Substitutions in an antibody Fv modelled against a Spirurina RBD domain-containing protein

The target was an RBD domain-containing protein from Spirurina, possibly a single domain of it.

Target sequence: MRANDLIQLQSRYPSMELDRRLEQCSTFNVEYVDEEGRIIETADKVQPLPRQKLHECLDAKLRQWGLSPEYVAFFVENSRTPLPDNCDAGYLAGHRIVVRA

Starting Fv: VH: QVQLQQSGAELMNPGASVKISCKSTGYTSTSYTIEWVKQRPGHGLEWMGEIISKSGLVNHNEKFKGKAIFTADASSNTAYMELSSLTSEDSAVYYCARVVIVGNTEEEYWGQGTLVTVSA VL: DVLMTQTPLSLPVSLGDQASISCRSSQTLNLFYGGNSLEWYLQKPGQSPKLLIYKVSNRYSGVPDRVSGSGSGTDFTLKISRVEAEDLGVYYCFQTSQWTKTFGGGTKLEIK

This is the structural model for those sequences.
Amino acid sequence: MRANDLIQLQSRYPSMELDRRLEQCSTFNVEYVDEEGRIIETADKVQPLPRQKLHECLDAKLRQWGLSPEYVAFFVENSRTPLPDNCDAGYLAGHRIVVRA
Amino acid sequence: QVQLQQSGAELMNPGASVKISCKSTGYTSTSYTIEWVKQRPGHGLEWMGEIISKSGLVNHNEKFKGKAIFTADASSNTAYMELSSLTSEDSAVYYCARVVIVGNTEEEYWGQGTLVTVSA
Amino acid sequence: DVLMTQTPLSLPVSLGDQASISCRSSQTLNLFYGGNSLEWYLQKPGQSPKLLIYKVSNRYSGVPDRVSGSGSGTDFTLKISRVEAEDLGVYYCFQTSQWTKTFGGGTKLEIK
């Protein structure tokens, strides 16, 4: 999904459960996992800046873990759908984000 | 143990809207994805999109943007798909499926399907 | 979107035969993004699809050993070593490696 599609999606569903959750939480948690889903590293209470993209928000942490942002994928909790690189990190507040390399 | 129960068949007039429900019963995790699949009579399966139950994040197949709206009510463990401006092309069985990644495996459950018939 | 092409469209067999169904993607499936890539489903008349294989080759719970999946890149195969009556129906491949997910067109496994 491109950045414009995400913005259009958000405007399309302004009254949904997502908006209520965002008002109640501003941070998200991250788990870096191996191919078997075992946790290698974690980062708790990651705070995105306004309109910050996900890859920008996690760049420093990924580098600390020895990961290149170009070679990882991000997932919301137990979803099997990889998030777009240009996903607004604020959409993820209150959730567990899984990183796979 | 986990079951998905979809709302019943719908006979609709052209131009109307219909909202299909997909209720999860049994033990459920804190977050899961509900996917929606269309199957016209005599045709194969077509992926329409998905919603992540806790966040409300939606991923649409581009073909169904503007046609289908996905929502979820986490307190009742129910996901919804609303189809608008119905035409005969929307006559199909619609399935919901719940998918959860558990470690390196998947758990997957399907609803029984909801037939939508749009009169000519 | 990734186009998933299944062959054959119809596969008539005798019980006990080996069956082989092919699925080809229009581009390499990204197996590195968390292991969600290529799945196989069976749908019997009037029933919901049932997951058989996930991550190319992993059998889902309750799927018999005679059903196996393989492949990489753009070419994937489902094999049934000895077809039984319960194996009859329409098989679909399904790619989950992209934002937009796509099914193959289906292969009907039926008695000669």

The site consisted mainly of loops and strands between target Pro69 and Asp85, bordered by Glu35 to Gly37 and residues near the C-terminus. All structures and binding outcomes here were computed, not measured. Numbering is sequential along each chain. Binder residues are labelled heavy or light, and unlabelled residues belong to the target. Each trial was compared with the working design, the best one up to that point.

1. Heavy Val58Thr + heavy Val100Ile + heavy Ile101Val + light Phe94Ile were tried first. Heavy Val100 lay against Asn78, heavy Ile101 made a backbone hydrogen bond with Asn78 and packed on Arg80, light Phe94 grazed Arg80, and heavy Val58 had no stable contact. The set gave a predicted gain and became the working design. The pose shifted, heavy Val101 added packing on Asn78, and heavy Ser55 hydrogen-bonded to His95, although heavy Glu106 lost its salt bridge to Arg80. A closer fit around Asn78 may have helped, but no substitution could be credited alone.

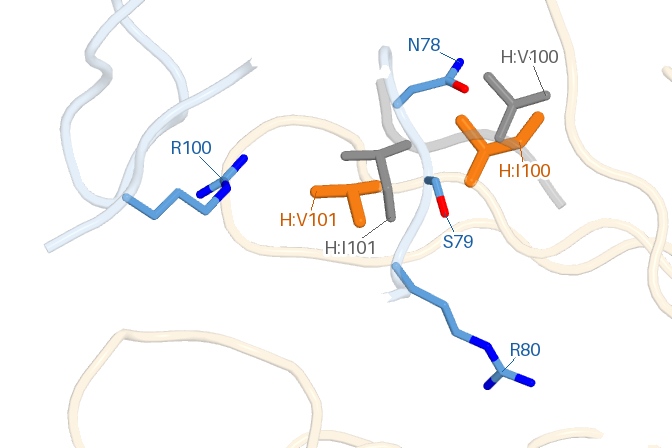
Heavy Ile101Val and Val100Ile near target Asn78 and Arg80, with old side chains gray, new ones orange and target residues blue. In every panel, a dashed line is a polar contact in that particular model; the description keeps to bonds found in a majority of the models.

2. In heavy Ser53Pro + heavy Glu106Tyr + light Phe32Arg, the serine had no steady partner, the glutamate only brushed Arg80, and the phenylalanine rested on Tyr71. The combination was predicted to be beneficial and was carried forward. In a shifted pose, heavy Tyr106 packed on Arg80, light Arg32 kept the Tyr71 contact, and heavy Lys54 formed a salt bridge with Glu77. Aromatic rings pack well against arginine, which may explain part of the gain.

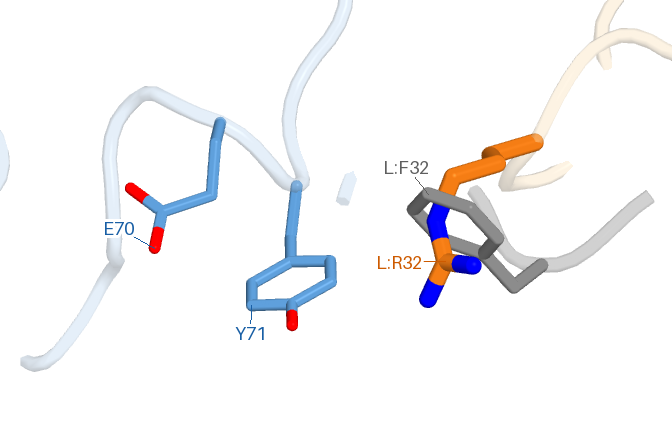
Light Phe32Arg beside target Glu70 and Tyr71.

3. Heavy Lys54Asn + heavy Thr58Ile + heavy Gly103Asp replaced a lysine bonded to Glu77 and the Gly94 backbone, a threonine backbone-bonded to Glu17, and a glycine skimming Glu36, Gly37 and Arg100. A predicted loss followed. Heavy Ile58 added packing on Glu17, but heavy Asn54 held no contact and heavy Asp103 sat near the acidic Glu36. The missing salt bridge probably contributed.

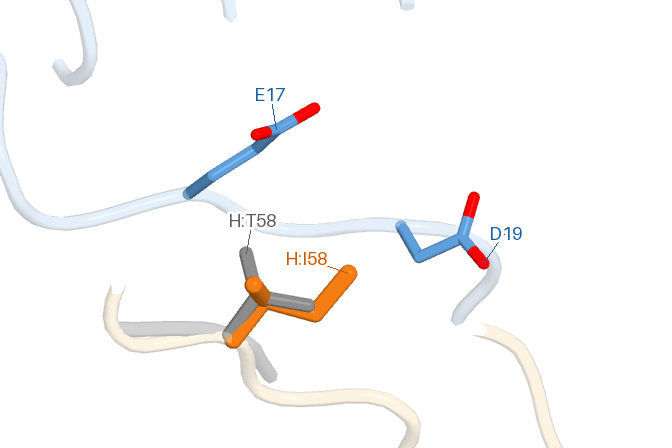
Heavy Thr58Ile near target Glu17 and Asp19.

4. Heavy Lys54Glu + light Arg32Gly + light Ile94Phe changed the partner of Glu77, the arginine lying on Tyr71, and a residue without stable contact. The predicted loss was large. The pose moved, heavy Glu54 faced the like charge of Glu77, and light Gly32 hardly reached Tyr71. Repulsion and lost packing were both plausible causes.

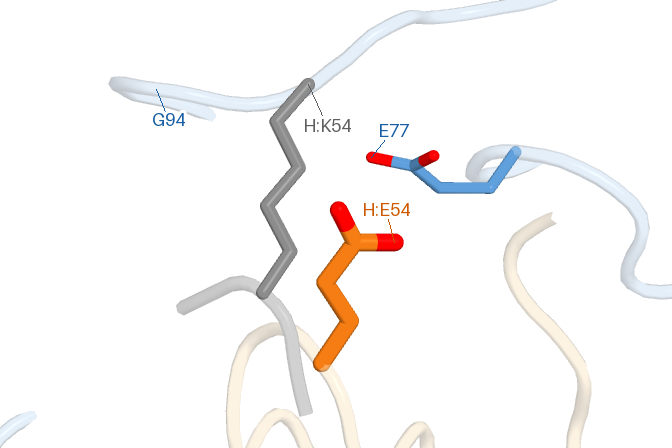
Heavy Lys54Glu near target Glu77 and Gly94.

5. Next came heavy Ile52Thr + heavy Gly56Pro + heavy Val99Tyr + light Leu31Ile. Heavy Ile52 had packed on Val76, Glu77 and His95, heavy Gly56 had grazed the region around Asp19, heavy Val99 had met Arg80 through packing and a backbone hydrogen bond, and light Leu31 had touched Pro82. The set was predicted to be strongly damaging. Heavy Thr52 scarcely reached Val76, heavy Tyr99 lost the hydrogen bond, and light Ile31 left Pro82, suggesting several small losses of fit.

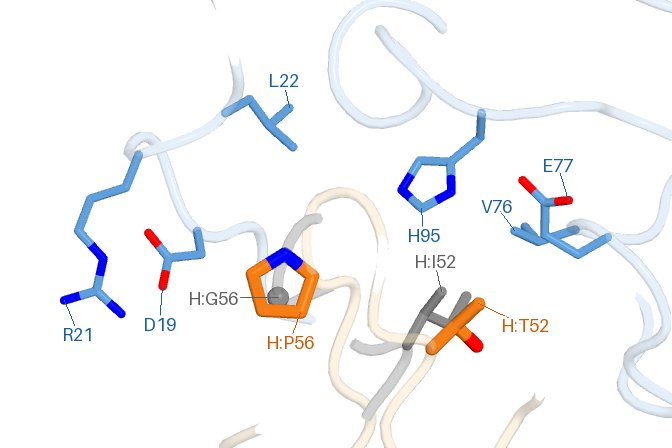
Heavy Ile52Thr and Gly56Pro with target Asp19, Val76, Glu77 and His95.

6. Heavy Ser55Trp + heavy Val99Pro + heavy Gly103Ser altered a serine contacting Leu22 and His95, the valine bonded to Arg80, and the glycine near Glu36. The result was a large predicted loss. The complex could not be modelled with confidence, so new contacts were unknown. Tryptophan's bulk or proline's backbone constraint may have been responsible.

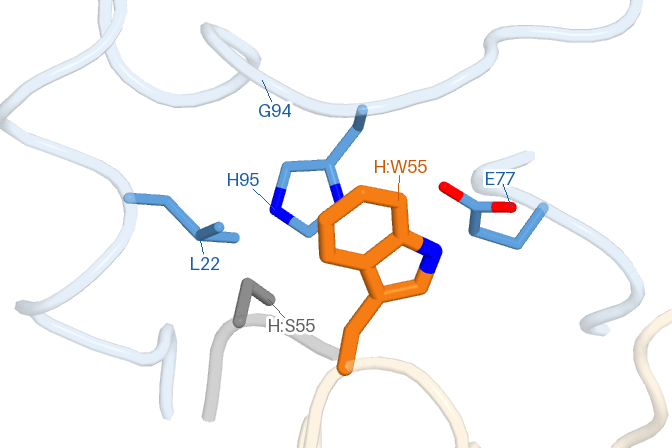
Heavy Ser55Trp among target Leu22, Glu77, Gly94 and His95.

7. Light Asn30Ser changed a residue with no lasting target contact. It was predicted to be advantageous and joined the working design. The serine made no steady contact either, but nearby light Arg32 gained packing on Val72, while heavy Asn104 lost a hydrogen bond to Glu36. The effect was presumably indirect, perhaps through the shape of the light-chain loop.

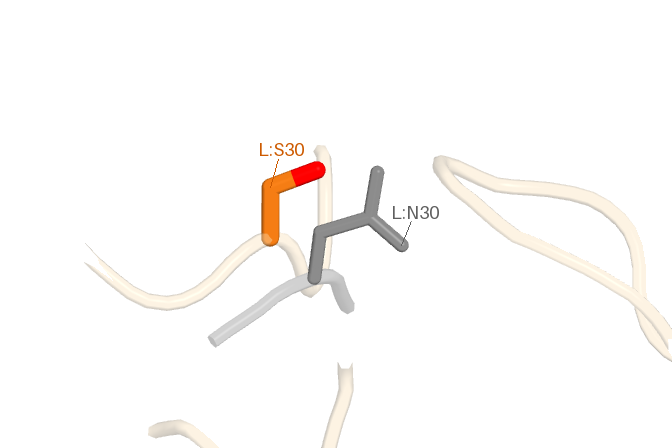
Light Asn30Ser, with no target residue close enough to draw.

8. Light Arg32Trp replaced an arginine that now packed on Tyr71 and Val72 and formed a salt bridge with Asp85. The substitution was predicted to be deleterious. Tryptophan preserved the packing but not the salt bridge, which suggested that the charge mattered.

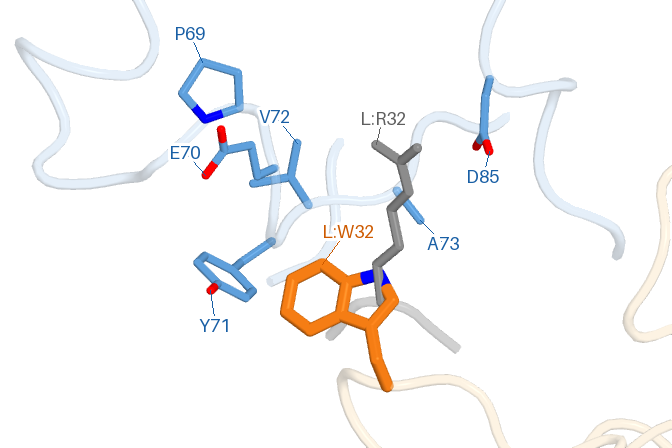
Light Arg32Trp with target Tyr71, Val72 and Asp85.

9. Heavy Lys54Arg + heavy Ile100Asn + heavy Val101Asn + light Arg32Lys changed the partners of Glu77 and Asp85 and the aliphatic pair along Asn78 and Arg80. A large loss was predicted. The salt bridges survived, but heavy Arg54 lost the Gly94 bond and approached the like-charged Arg96, and light Lys32 left Tyr71. The asparagines kept the earlier contacts, and heavy Asn101 added a bond to the Ser79 backbone. The cost of burying these polar groups may have outweighed it.

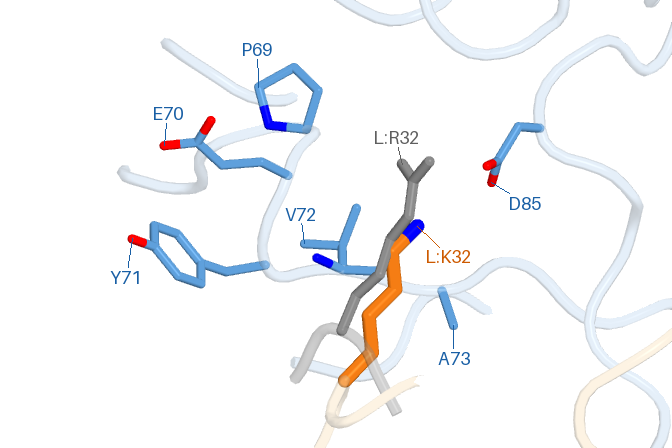
Light Arg32Lys with target Glu70, Tyr71, Val72 and Asp85.

10. Heavy Ile100Val + heavy Tyr106Ile + light Arg32Gly + light Lys101His involved, in order, packing on Asn78, packing on Arg80, the contacts with Tyr71, Val72 and Asp85, and a lysine bonded to Thr81 beside Arg80. Together they were predicted to be highly deleterious. Histidine relieved the like-charge pairing with Arg80, but heavy Ile106 only grazed that residue and light Gly32 gave up its packing and salt bridge. Those losses probably dominated.

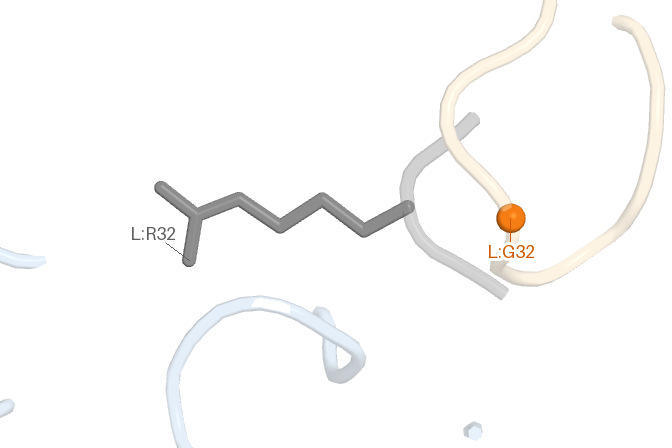
Light Arg32Gly, with the old binder laid onto the new pose and no target residue close enough to draw.

11. Heavy Lys54Gln + heavy Val101Ser + light Tyr33Phe affected the lysine at Glu77, the valine on Arg80, and a tyrosine set against Ala73, Phe75, Arg100 and Ala101. They brought a large predicted loss. Light Phe33 retained the tyrosine's contacts, whereas heavy Gln54 disengaged and heavy Ser101 kept only its backbone bond to Asn78. The heavy-chain substitutions were therefore the likelier causes.

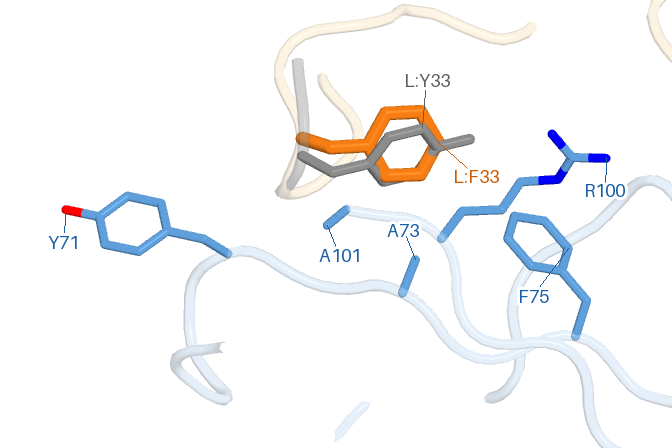
Light Tyr33Phe against target Ala73, Phe75, Arg100 and Ala101.

12. In heavy Lys54Arg + heavy Leu57Phe + heavy Ile100Thr + light Gln98His, the old residues had respectively bonded to Glu77 and Gly94, packed on Val76, packed on Asn78, and brushed Thr81 and Pro82. The set was predicted to be neutral and was not adopted. Heavy Arg54 reproduced the lysine's bonds and heavy Thr100 stayed on Asn78. Heavy Phe57 left Val76, perhaps offset by new light Thr96 contacts with Arg80 and Thr81. Arginine at heavy position 54 thus seemed an unlikely sole cause of the loss in trial 9.

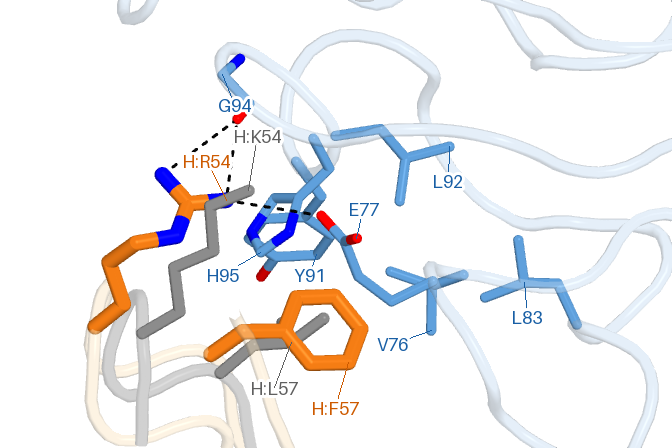
Heavy Lys54Arg and Leu57Phe near target Val76, Glu77, Tyr91 and Gly94.

13. Light Glu39Asp shortened a side chain that both packed on Arg80 and formed a salt bridge with it. This was predicted to be severely damaging. Aspartate kept the salt bridge without the packing, and contacts from heavy Val99 to the Arg80 hydrogen bond, heavy Ile52 to His95 and light Leu31 to Pro82 were lost or weakened. Reach apparently mattered as well as charge.

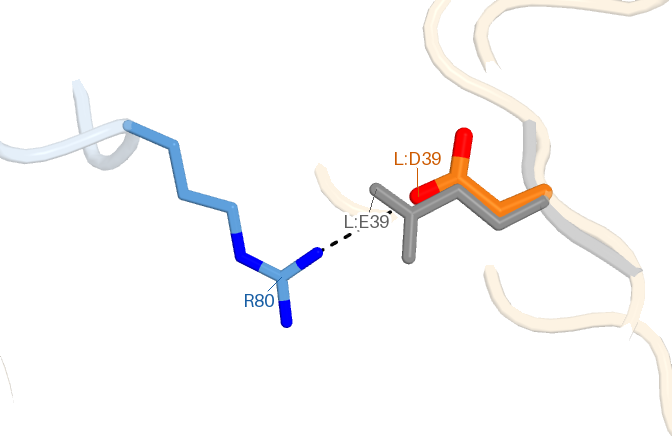
Light Glu39Asp at target Arg80, with the old binder laid onto the new pose.

14. Heavy Tyr106Ala removed the ring lying on Arg80. The predicted loss was again large. Alanine made no stable contact, and heavy Val99 lost its backbone bond to Arg80. As a lone substitution, it supported the inference that the tyrosine helped hold Arg80 in place.

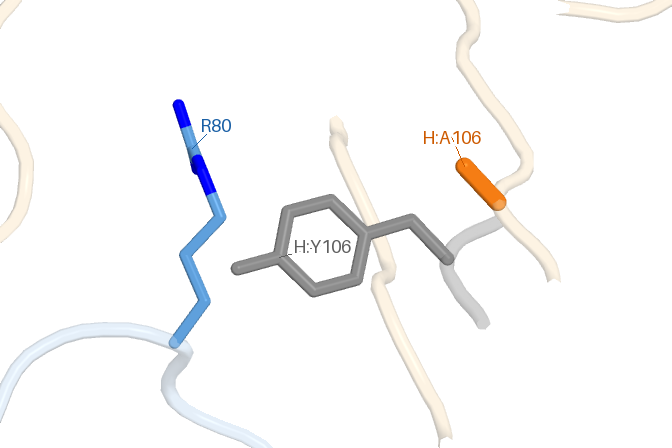
Heavy Tyr106Ala beside target Arg80.

15. Heavy Glu35Asp + heavy Lys54Phe + heavy Leu57Tyr + light Tyr33Trp changed the salt-bridge partners of Arg80 and Glu77, the leucine on Val76, and the ring at the Phe75 patch. The combination was predicted to be strongly deleterious. In a shifted pose, heavy Asp35 kept its bridge, heavy Phe54 lost contact, heavy Tyr57 moved to Tyr91, and light Trp33 traded Arg100 and Ala101 for Pro82. Lost charge and added bulk may both have counted.

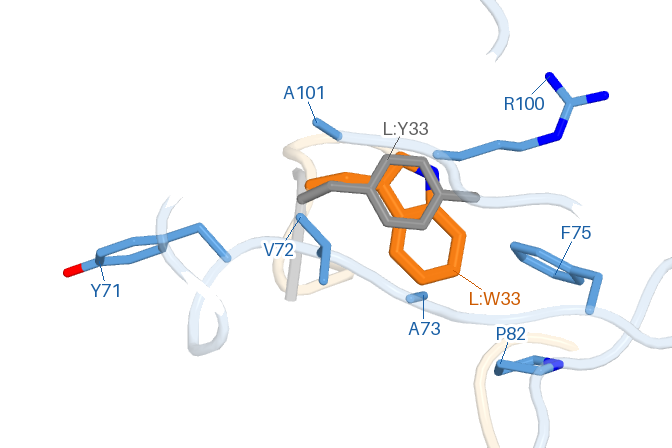
Light Tyr33Trp with target Ala73, Phe75, Pro82, Arg100 and Ala101.

16. Heavy Ser31Ala replaced a residue whose backbone hydrogen-bonded to Asn78. It was predicted to be tolerated, without a clear gain, and the serine was retained. Alanine kept the bond and added packing on Glu77, so the hydroxyl appeared dispensable.

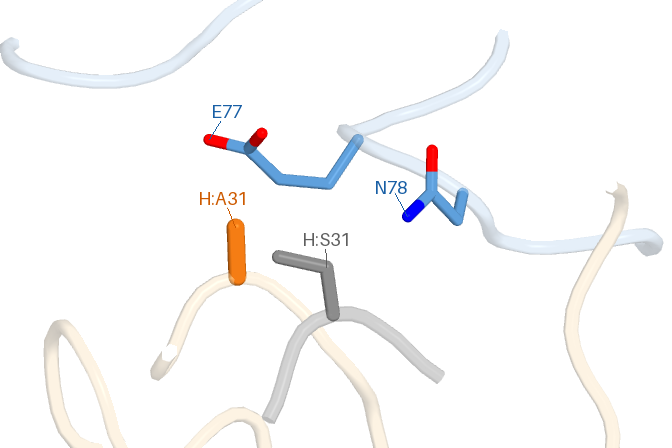
Heavy Ser31Ala near target Glu77 and Asn78.

17. Heavy Asn104Thr + heavy Tyr106Glu + light Tyr33Pro + light Trp99Ile replaced residues packed, in turn, on Glu36, on Arg80, on the Phe75 patch, and on Val76, Leu83 and Pro84. A large predicted loss resulted. The pose shifted, light Pro33 lost Phe75, and light Ile99 lost Val76 and Leu83. Heavy Glu106 formed a salt bridge with Arg80, which apparently could not make up for the missing aromatic packing.

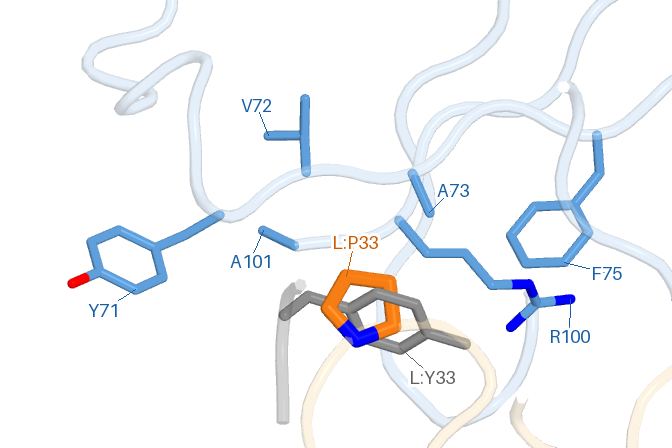
Light Tyr33Pro with target Tyr71, Ala73, Phe75 and Arg100.

18. Heavy Tyr106Ala + light Tyr33Ile + light Glu39Lys changed the rings on Arg80 and Phe75 and a glutamate paired with Arg80. The set was predicted to be very damaging. No reliable binding arrangement emerged. The alanine alone had been costly in trial 14, and a lysine would be expected to repel Arg80.

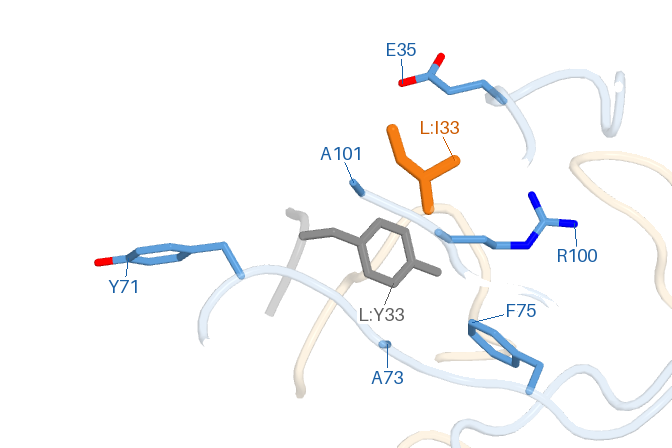
Light Tyr33Ile, laid onto the earlier design's pose, near target Ala73, Phe75 and Arg100.

The best design was that of trial 7, with a confidently modelled interface and a large predicted gain over the start. It carried heavy Ser53Pro + Val58Thr + Val100Ile + Ile101Val + Glu106Tyr and light Asn30Ser + Phe32Arg + Phe94Ile.

Final Fv: VH: QVQLQQSGAELMNPGASVKISCKSTGYTSTSYTIEWVKQRPGHGLEWMGEIIPKSGLTNHNEKFKGKAIFTADASSNTAYMELSSLTSEDSAVYYCARVIVVGNTYEEYWGQGTLVTVSA VL: DVLMTQTPLSLPVSLGDQASISCRSSQTLSLRYGGNSLEWYLQKPGQSPKLLIYKVSNRYSGVPDRVSGSGSGTDFTLKISRVEAEDLGVYYCIQTSQWTKTFGGGTKLEIK

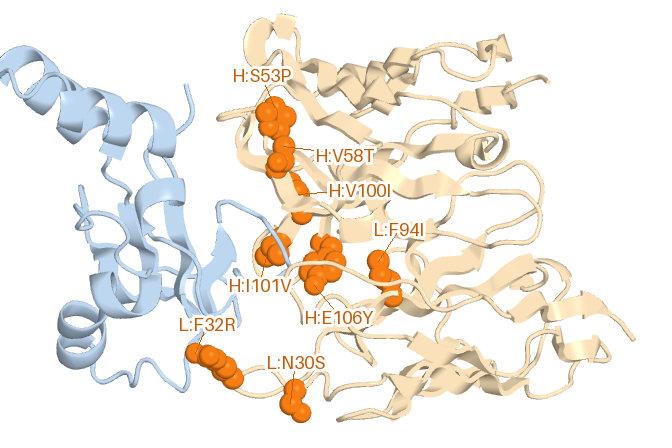
The final complex, with the target pale blue, the binder pale orange, and side chains that differ from the start as orange spheres.

The predictions favored a binder that enclosed target Arg80 with both charge and packing: acids at heavy 35 and light 39, the latter with glutamate's length, tyrosine at heavy 106, and valines at heavy 99 and 101. They also favored arginine at light 32, reaching Asp85 across Tyr71 and Val72, and a long basic side chain at heavy 54 for Glu77. Backbone bonds to Asn78, heavy Ile52 and Leu57 on Val76, light Tyr33 on the Phe75 patch, and light Trp99 on Leu83 and Pro84 completed the modelled interface, while serine at light 30 seemed to help indirectly. Single substitutions argued against shortening light Glu39, removing the heavy Tyr106 ring, or replacing light Arg32 with an uncharged aromatic. Combined substitutions argued, less directly, against a neutral or acidic residue at heavy 54, a polar one at heavy 101, and loss of the rings at light 33 and 99.